# Tuning an antibody Fv against a cyclin-dependent kinase regulatory subunit

The target is a eukaryotic cyclin-dependent kinases regulatory subunit.

Target sequence: MSQQIIYSDKYSDDEFEYRHVILPKQLAKKLPARLLTETEWRALGVQQSPGWEHYERHDPEPHILLFRRALDHPYATKPPQKGTVAH

The site spans two helical stretches (Q26, L27, K29, K30 and E40, A43, L44), strand residue I22 and nearby loops, including Q4 to I6. The binder is an antibody Fv with a heavy chain (HC) and a light chain (LC).

Starting design: VH: QVQLQESGAGLVKPSETLSLTCGVAGGSINLKISSWIRQPPGKGLEWIGEILSSVFTTYNPSLKSRVTISVDTSKSQFSLKLSSVTAADTAVYYCARFDPSFRPEGYMQYWGQGTLVTVSS VL: DIQMTQSPSILSASVGDRVTITCRASQSIGSDLAWYQQKPGKAPTLVIYDASRLYSGVPSRFSGTESGTEFTLTISSLQPDDFATYYCQQDYGSVRTFGQGTKLEIK

This is the structural model for those sequences.
Amino acid sequence: MSQQIIYSDKYSDDEFEYRHVILPKQLAKKLPARLLTETEWRALGVQQSPGWEHYERHDPEPHILLFRRALDHPYATKPPQKGTVAH
Amino acid sequence: QVQLQESGAGLVKPSETLSLTCGVAGGSINLKISSWIRQPPGKGLEWIGEILSSVFTTYNPSLKSRVTISVDTSKSQFSLKLSSVTAADTAVYYCARFDPSFRPEGYMQYWGQGTLVTVSS
Amino acid sequence: DIQMTQSPSILSASVGDRVTITCRASQSIGSDLAWYQQKPGKAPTLVIYDASRLYSGVPSRFSGTESGTEFTLTISSLQPDDFATYYCQQDYGSVRTFGQGTKLEIK
């Protein structure tokens, strides 16, 4: 049974990329019933590049943090471009 | 080997603020729960409250209006303030650290030796 | 608020005895219960966490069990070092609550 922070793969729509982060349940017990600021979720040991926001709570599973970041953000994962061609 | 040491005044006058500091040696303050527990002489343990990762506080509902717990990461210290004390607040005060991030070998606890604070005129 | 009721308040026993201390929660807390040992003038030390798991360095004569909202600490063969006061503590949700304690005394 893992007590580590688990990071999902990224997934996206037309405007945002998304990921979820799974906290150990013992940490989640101490969290307020609201969205966390960047300072707050970084203090929990969540390590990810700038621009992510905690955008939604899944109340039955408060230990799962739902993140999104606009695709036009400088740190967002972008599709291949500029002469990059899948061979 | 994490070591904890409570410090602060051992005598506090009624209606004043009890203030204690816990120094933390040999361990990181990050990703840890820093907790205060008290025990009146000859009586049981009472959890006062705690702070997770220097950010998220939780307090005993019976004390919440009078208690503040804070962290100074630059000094590796965390503190307790309890306002408007009465004789009922006379107790041995313990600081403690818990590591909620790991199991089974990462489930670690460390306690200070405790310090008696007497509320008396 | 979750209340933790320990029994007995005082338990007298002899070295070699099997002893049992009980703690009852006022509501379901899953397995979020710890047992602490405290000797006079000393800070508490963790014995059992998650209702039944032995903390590092604790002798195997200590065990914990749960049934519904009732939790039991058992010492299978009491040793001189085991005479102390024992507390259960719930850690369900964000608030911690201790039981009132059980003093284990030499008969």
């Amino acid at each position: 049974m893992s007590q580590q922070i688990i990071y999902s793969d990224k997934y996206s729509d037309d405007e945002f990329e998304y990921r979820h982060v799974i906290l150990p349940k013992q940490l989640a017990k101490k969290l307020p019933a609201r969205l966390l600021t960047e300072t707050e979720w970084r203090a929990l040991g969540v390590q990810q590049s700038p621009g992510w926001e905690h955008y939604e709570r899944h109340d039955p599973e408060p230990h799962i943090l739902l993140f999104r970041r606009a695709l036009d953000h400088p740190y967002a994962t972008k599709p291949p471009q500029k002469g990059t061609v899948a061979h | 080997q994490v070591q904890l040491q409570e410090s602060g005044a051992g005598l506090v006058k009624p209606s004043e603020t009890l203030s204690l500091t816990c120094g933390v040696a040999g361990g990181s303050i990050n990703l840890k729960i820093s907790s205060w527990i008290r025990q009146p002489p000859g009586k049981g343990l009472e959890w006062i409250g705690e702070i997770l990762s220097s950010v998220f506080t939780t307090y005993n509902p019976s004390l919440k209006s009078r208690v503040t717990i804070s962290v100074d990461t630059s000094k590796s210290q965390f503190s307790l303030k309890l306002s408007s004390v009465t004789a009922a607040d006379t107790a041995v005060y313990y600081c403690a650290r818990f590591d909620p991030s790991f199991r089974p070998e990462g489930y670690m606890q460390y306690w200070g030796q405790g310090t008696l604070v007497t509320v008396s005129s | 608020d979750i209340q933790m009721t320990q029994s007995p308040s005082i338990l007298s026993a002899s070295v070699g005895d099997r002893v049992t201390i009980t703690c009852r929660a006022s509501q379901s807390i899953g397995s979020d219960l710890a047992w602490y040992q405290q000797k006079p003038g000393k800070a508490p030390t963790l014995v059992i966490y998650d209702a039944s798991r032995l903390y590092s360095g604790v002798p195997s004569r200590f065990s914990g069990t749960e049934s519904g909202t009732e939790f039991t600490l058992t010492i299978s063969s009491l040793q001189p070092d085991d005479f102390a006061t024992y507390y259960c503590q719930q850690d369900y949700g964000s608030v911690r609550t201790f039981g009132q304690g059980t003093k284990l005394e030499i008969k």

Binder residues carry an HC or LC label, and all others belong to the target. Numbering is sequential along each chain. Nothing was measured: the structures and outcomes all come from computational prediction.

## 1. HC V55N/R103Q

HC V55, in CDR-H2, rests against E40 and A43, while HC R103, in CDR-H3, has no stable contact. What happens when both become amides?

Prediction: The variant ranks lower than the starting design. It cannot be placed on the target with confidence, so contacts offer no explanation.

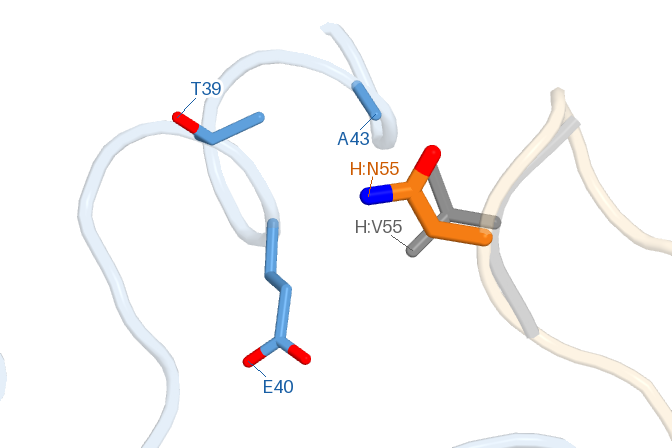
HC V55N beside T39, E40 and A43, with the old side chain gray, the new one orange and target residues blue. Throughout, dashed lines are the polar contacts of just the one model drawn; only those that persist from model to model count as bonds in the text.

## 2. HC Y107H and LC G93Y

HC Y107 (CDR-H3) grazes Q26, and LC G93 (CDR-L3) grazes K29 and K30. How do histidine and tyrosine fare here?

Prediction: Predicted affinity is about unchanged, and the starting design stays. HC H107 still brushes Q26 and LC Y93 only K29, so neither ring seems to add useful contact.

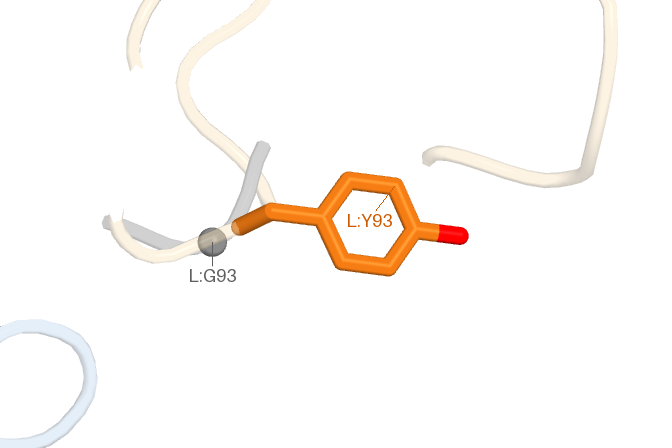
LC G93Y, with no target residue near enough to draw.

## 3. HC N30I/S54A

HC N30 (CDR-H1) lightly touches A43, and HC S54 (CDR-H2) has no lasting contact. What follows when both turn nonpolar?

Prediction: The pair is predicted to boost binding greatly and is carried forward. HC I30 skims A43, L44 and G45, while HC A54 stays clear. HC L31 gains packing on I5 and P24, and HC I33 on L27. CDR-H1 may sit better on this hydrophobic surface, though neither mutation can be credited alone.

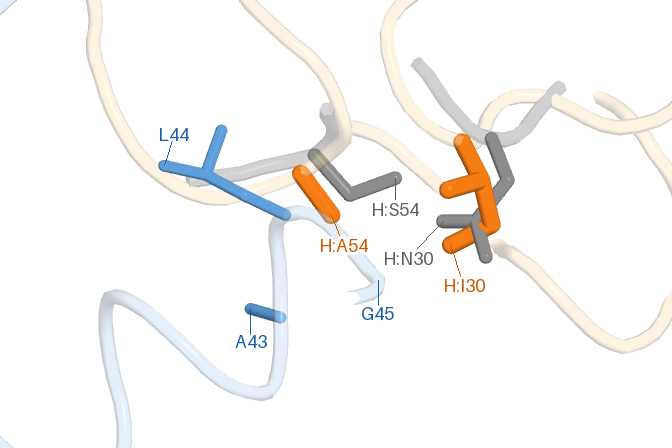
HC N30I/S54A near A43, L44 and G45, with the old binder overlaid on the new pose.

## 4. HC K32H/E105V

Neither HC K32 (CDR-H1) nor HC E105 (CDR-H3) steadily contacts the target. Does replacing these charges matter?

Prediction: It ranks far lower than the best design so far. HC V105 meets Q26, but HC P100 loses Q26 and HC I33 loses L27. The original residues may help shape their loops.

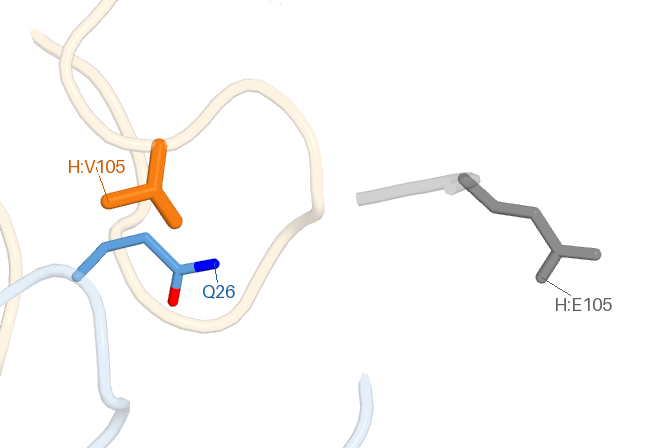
HC E105V near Q26, with the old binder overlaid on the new pose.

## 5. HC D99G/F102L

In CDR-H3, HC D99 has no regular target partner and HC F102 lies against Q4. What do glycine and leucine do?

Prediction: Predicted affinity is much lower. Neither new residue holds a contact, and HC I33 leaves L27. Leucine may lack the ring's reach, and glycine may loosen the loop.

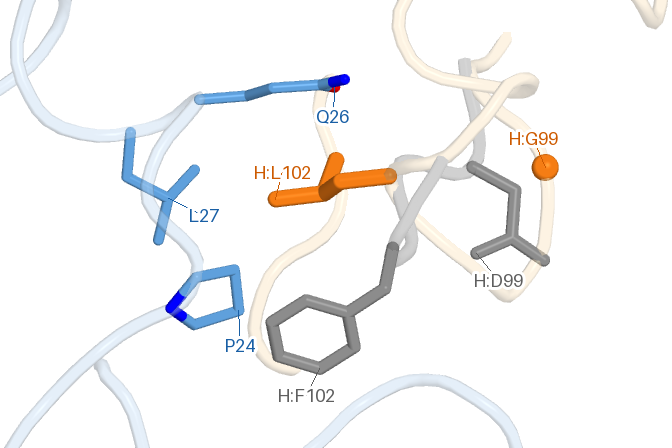
HC D99G/F102L with P24, Q26 and L27, the old binder overlaid on the new pose.

## 6. HC S53G and LC R96I

HC S53 (CDR-H2) brushes A43 and L44, while LC R96 (CDR-L3) sits near the like-charged K30. What comes of glycine and isoleucine?

Prediction: Together they are predicted to diminish binding sharply. HC G53 loses touch, LC I96 only grazes K30, and HC I33 loses L27. Lost loop support may outweigh any relief from repulsion.

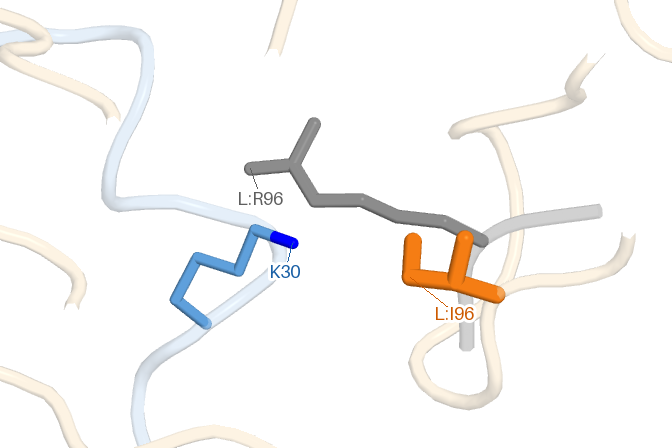
LC R96I beside K30.

## 7. HC F102Q and LC D91F

HC F102 leans on Q4. LC D91 (CDR-L3) forms salt bridges with K29 and K30, plus packing and a backbone hydrogen bond with K29. What if one site gives up a ring and the other gains one?

Prediction: This variant ranks far lower. Both positions lose their contacts, and HC L31 leaves L44. Phenylalanine cannot match an acid's pairing with lysines, which probably contributes.

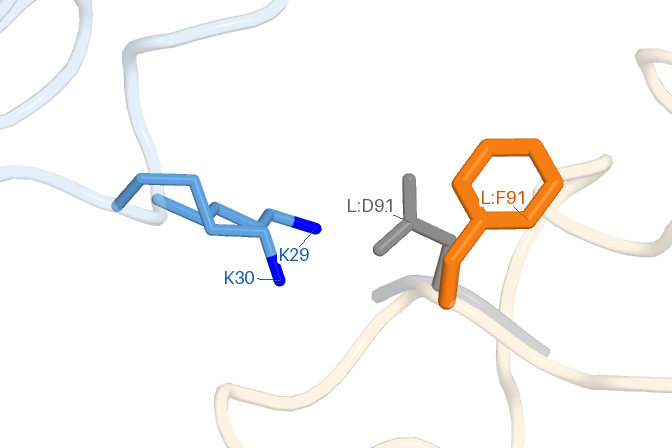
LC D91F with K29 and K30.

## 8. HC I30F/L31T

HC I30 skims A43, L44 and G45, and HC L31 nestles among I5, P24, L27 and L44. How does CDR-H1 take a ring and a small polar residue?

Prediction: Modelled affinity is far lower. The pose shifts, HC F30 merely brushes A43, HC T31 grazes L27 and L44, and HC I33 loses L27. Threonine is probably too short and polar for this patch, though the ring may share the blame.

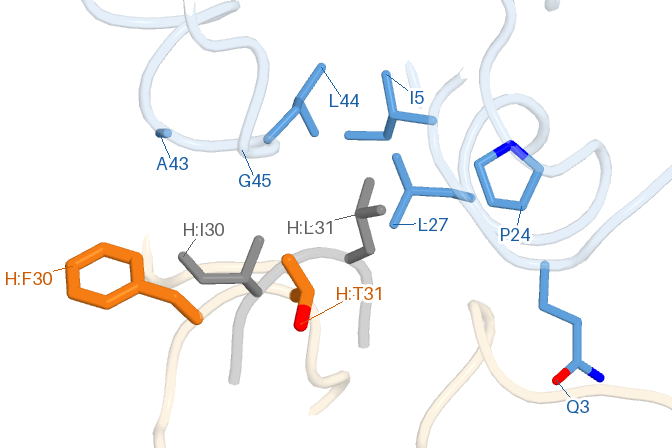
HC I30F/L31T among Q3, I5, P24, L27, A43, L44 and G45.

## 9. LC G93T/R96T

LC G93 lightly touches K29 and K30, and LC R96 holds its positive charge near K30. What do two threonines bring?

Prediction: The variant ranks lower. Each threonine makes only glancing contact with K30, and the contacts do not explain the drop.

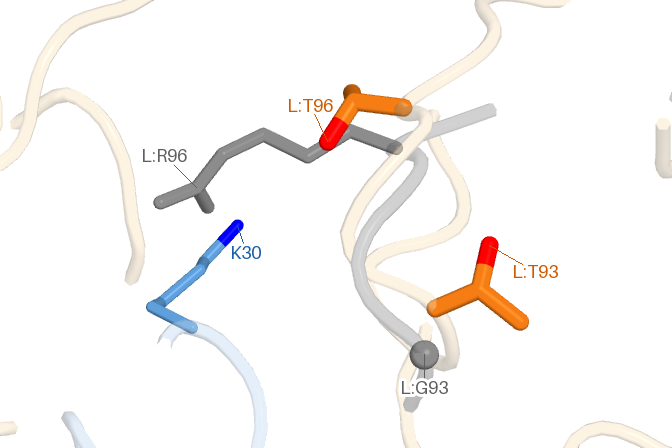
LC G93T/R96T near K30.

## 10. HC F56W/F102Y

HC F56 (CDR-H2) packs against target L31, P32, L36, E40 and L44, and HC F102 against Q4. What is the effect of larger aromatics?

Prediction: They are predicted to diminish binding greatly. HC W56 keeps only P32, E40 and L44, HC Y102 moves to I6 and I22, and HC V55 loses E40 and A43. Tryptophan may be too bulky for this hollow.

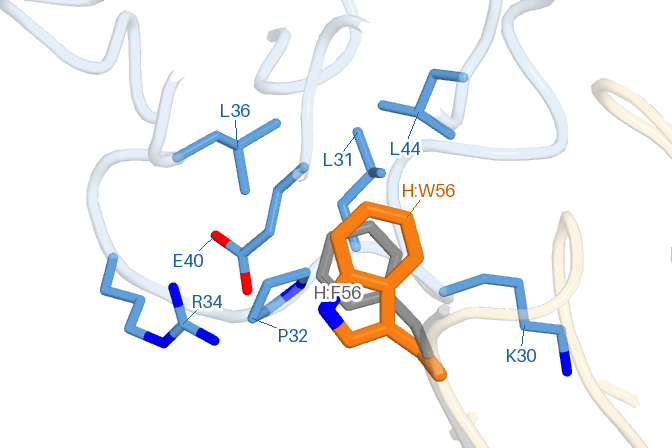
HC F56W amid target K30, L31, P32, R34, L36, E40 and L44.

## 11. HC S34F/R103V

HC S34 (CDR-H1) and HC R103 both lack stable target contacts. What happens when they become hydrophobic?

Prediction: Predicted affinity is lower. Neither engages the target, yet the pose shifts. HC S53 gains A43 and HC F102 gains Q26, while HC L31 loses I5 and P24 and HC I33 loses L27. The lost hydrophobic packing plausibly matters more.

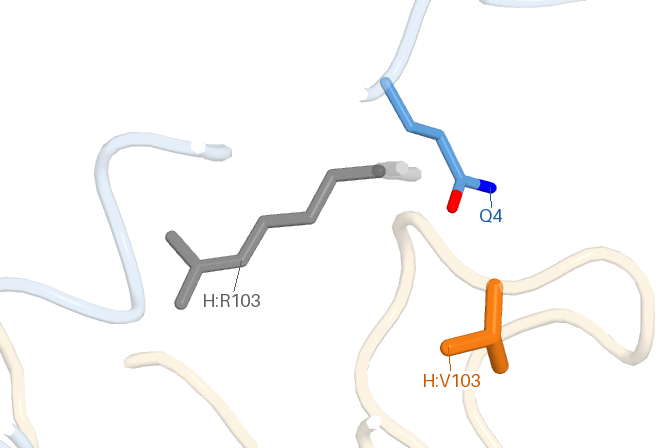
HC R103V with Q4, the old binder overlaid on the new pose.

## 12. HC E105F and LC R96W

HC E105 has no steady partner, and LC R96 neighbors K30. How do aromatics suit these positions?

Prediction: The pair ranks much lower. HC F105 finds no partner and LC W96 hardly reaches K30. HC I33 loses L27, HC F56 loses target L31, and LC D91 loses its K29 salt bridge, suggesting that the bulk unsettles the wider interface.

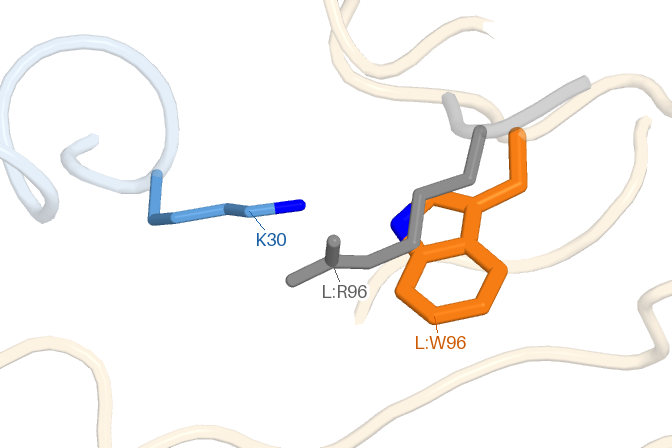
LC R96W beside K30.

## 13. LC G93Y/S94Y

In CDR-L3, LC G93 and LC S94 both graze K29 and K30. What do adjacent tyrosines do?

Prediction: Expected affinity is far lower. LC Y93 brushes K29, and LC Y94 lies against K29 with a backbone hydrogen bond to K30, but HC L31 loses L44. LC G93Y was tolerated in variant 2, in another background, so suspicion falls on LC Y94 or the pairing.

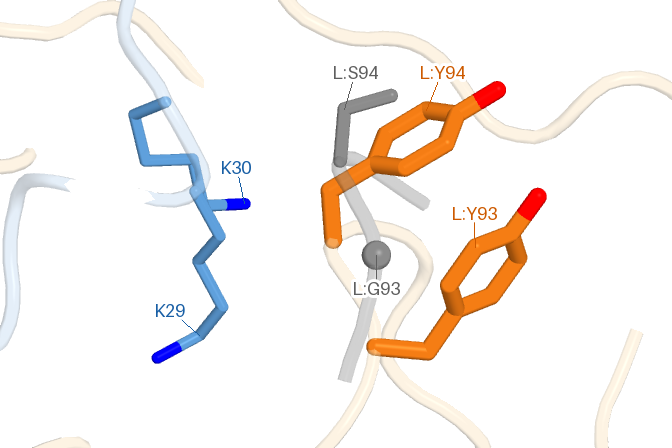
LC G93Y/S94Y with K29 and K30.

## 14. HC Y107T and LC D32F

HC Y107 brushes Q26, and LC D32 (CDR-L1) forms a salt bridge with K29. How do threonine and phenylalanine compare?

Prediction: They are predicted to diminish binding. HC T107 still brushes Q26, but LC F32 has no contact. HC F102 gains I22 and L23, while HC L31 loses P24 and LC D91 its hydrogen bond to K29. Weaker polar pairing with K29 is a likely cause.

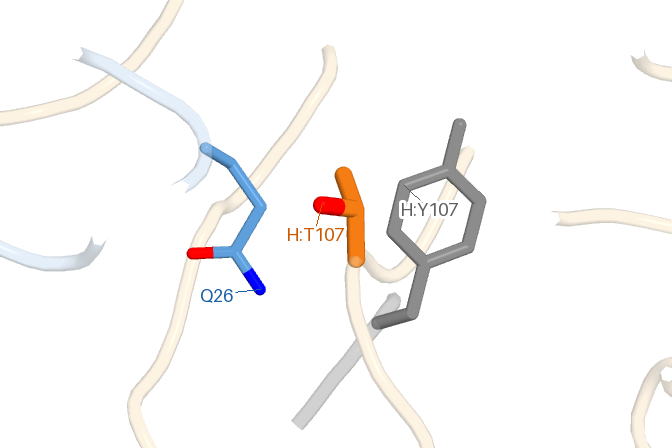
HC Y107T near Q26.

## 15. HC R103V and LC G93T

HC R103 has no lasting contact, and LC G93 skims K29 and K30. What results from branched side chains at both?

Prediction: It ranks lower. HC V103 stays clear and LC T93 grazes K29. HC P100 loses Q26 and L27, and LC D91 its K30 salt bridge, hinting at altered loop shapes.

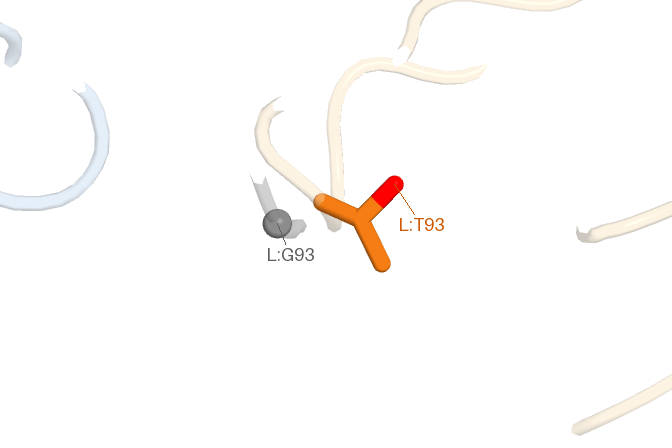
LC G93T, with no target residue within drawing range.

## 16. HC V55I/G106D

HC V55 rests on E40 and A43, while HC G106 (CDR-H3) has no steady contact. What do an extra carbon and a new acid do?

Prediction: Predicted affinity is higher, making this the best design so far. HC I55 adds L44, and HC D106 stays off the target. HC F102 gains I22 and L23, HC L31 trades P24 for L23, and LC D91 loses its K30 salt bridge. Broader hydrophobic packing probably explains the gain, though either mutation could drive it.

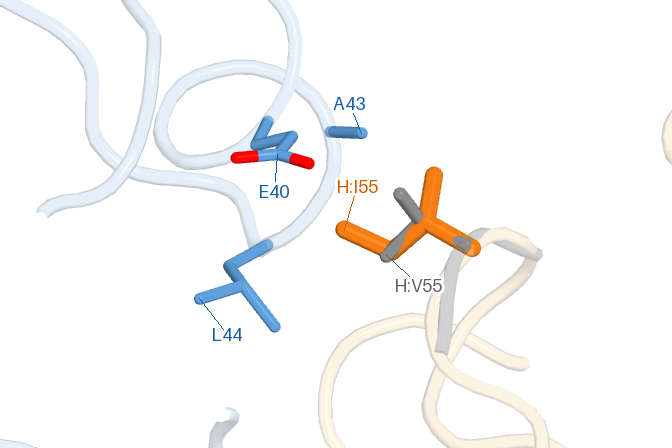
HC V55I with E40, A43 and L44.

## 17. HC K32R and LC D32N

HC K32 has no stable contact, and LC D32 pairs with the charge of K29. Do these similar replacements matter?

Prediction: The variant ranks about level and is not kept. HC R32 remains unengaged, and LC N32 hydrogen-bonds to K29, apparently standing in for the salt bridge.

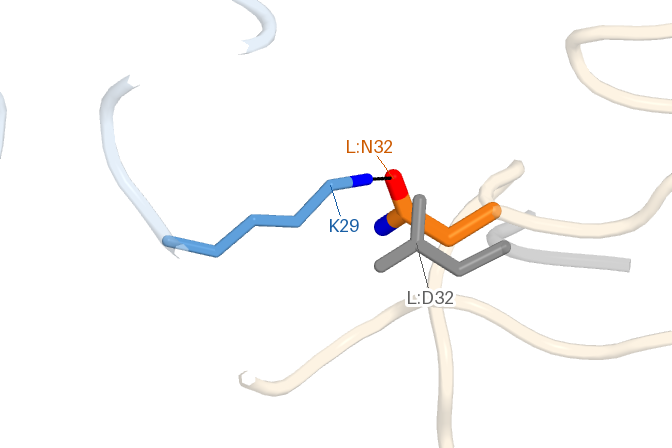
LC D32N beside K29.

## 18. HC I30M and LC S94Y

HC I30 skims A43, L44 and G45, and LC S94 makes a backbone hydrogen bond to K30. What do longer side chains change?

Prediction: Computed affinity is lower. HC M30 packs against L44, and LC Y94 against target K30 and L31, with hydrogen bonds to the backbone of target L31 and A33. Other contacts form too, including the salt bridge from LC D91 to K30, while HC L31 loses L23. The contacts do not readily explain the decline.

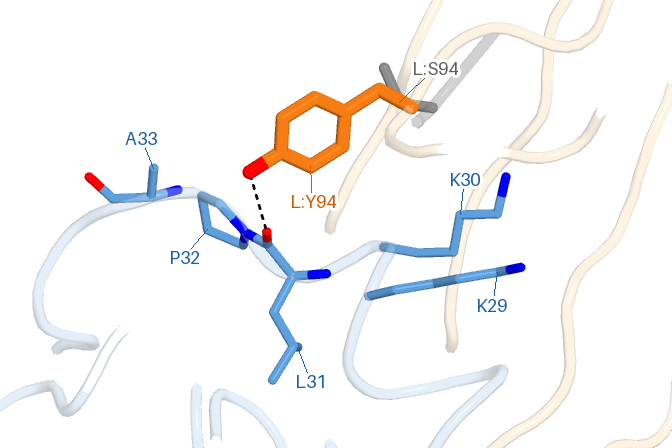
LC S94Y with target K29, K30, L31, P32 and A33.

## What this target wants

The overall best is variant 16, carrying HC N30I/S54A/V55I/G106D and an unchanged LC. It ranks far higher than the start, and its interface is predicted with moderate confidence.

Final design: VH: QVQLQESGAGLVKPSETLSLTCGVAGGSIILKISSWIRQPPGKGLEWIGEILSAIFTTYNPSLKSRVTISVDTSKSQFSLKLSSVTAADTAVYYCARFDPSFRPEDYMQYWGQGTLVTVSS VL: DIQMTQSPSILSASVGDRVTITCRASQSIGSDLAWYQQKPGKAPTLVIYDASRLYSGVPSRFSGTESGTEFTLTISSLQPDDFATYYCQQDYGSVRTFGQGTKLEIK

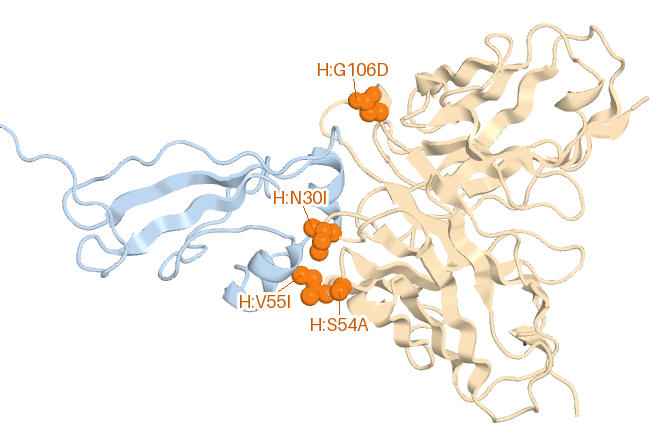
The final complex, with the target pale blue, the binder pale orange and side chains that differ from the start as orange spheres.

The predictions favor a hydrophobic HC face. HC L31, HC I33 and HC L52 cover L27, while HC I55 and HC F56 cover the region around E40 and L44. Phenylalanine at HC 102 spans Q4 to I6 and I22 to P24. Nonpolar HC I30 and HC A54 are favored as a pair, as are HC I55 and HC D106.

Around the target's lysines, they favor polar partners: acidic HC E50 for K30, acidic LC D91 and aspartate or asparagine at LC 32 for K29, and a small LC S94 making a backbone hydrogen bond to K30.

Because mutations came in pairs, individual blame is uncertain. Still, the predictions argue against aromatics at LC 32, 91 or 94, tryptophan at HC 56 and a small polar residue at HC 31. They also favor keeping LC R96 despite its charge and HC R103 despite its lack of contact, and avoiding new contacts that cost CDR-H1 its packing on L27 and L44.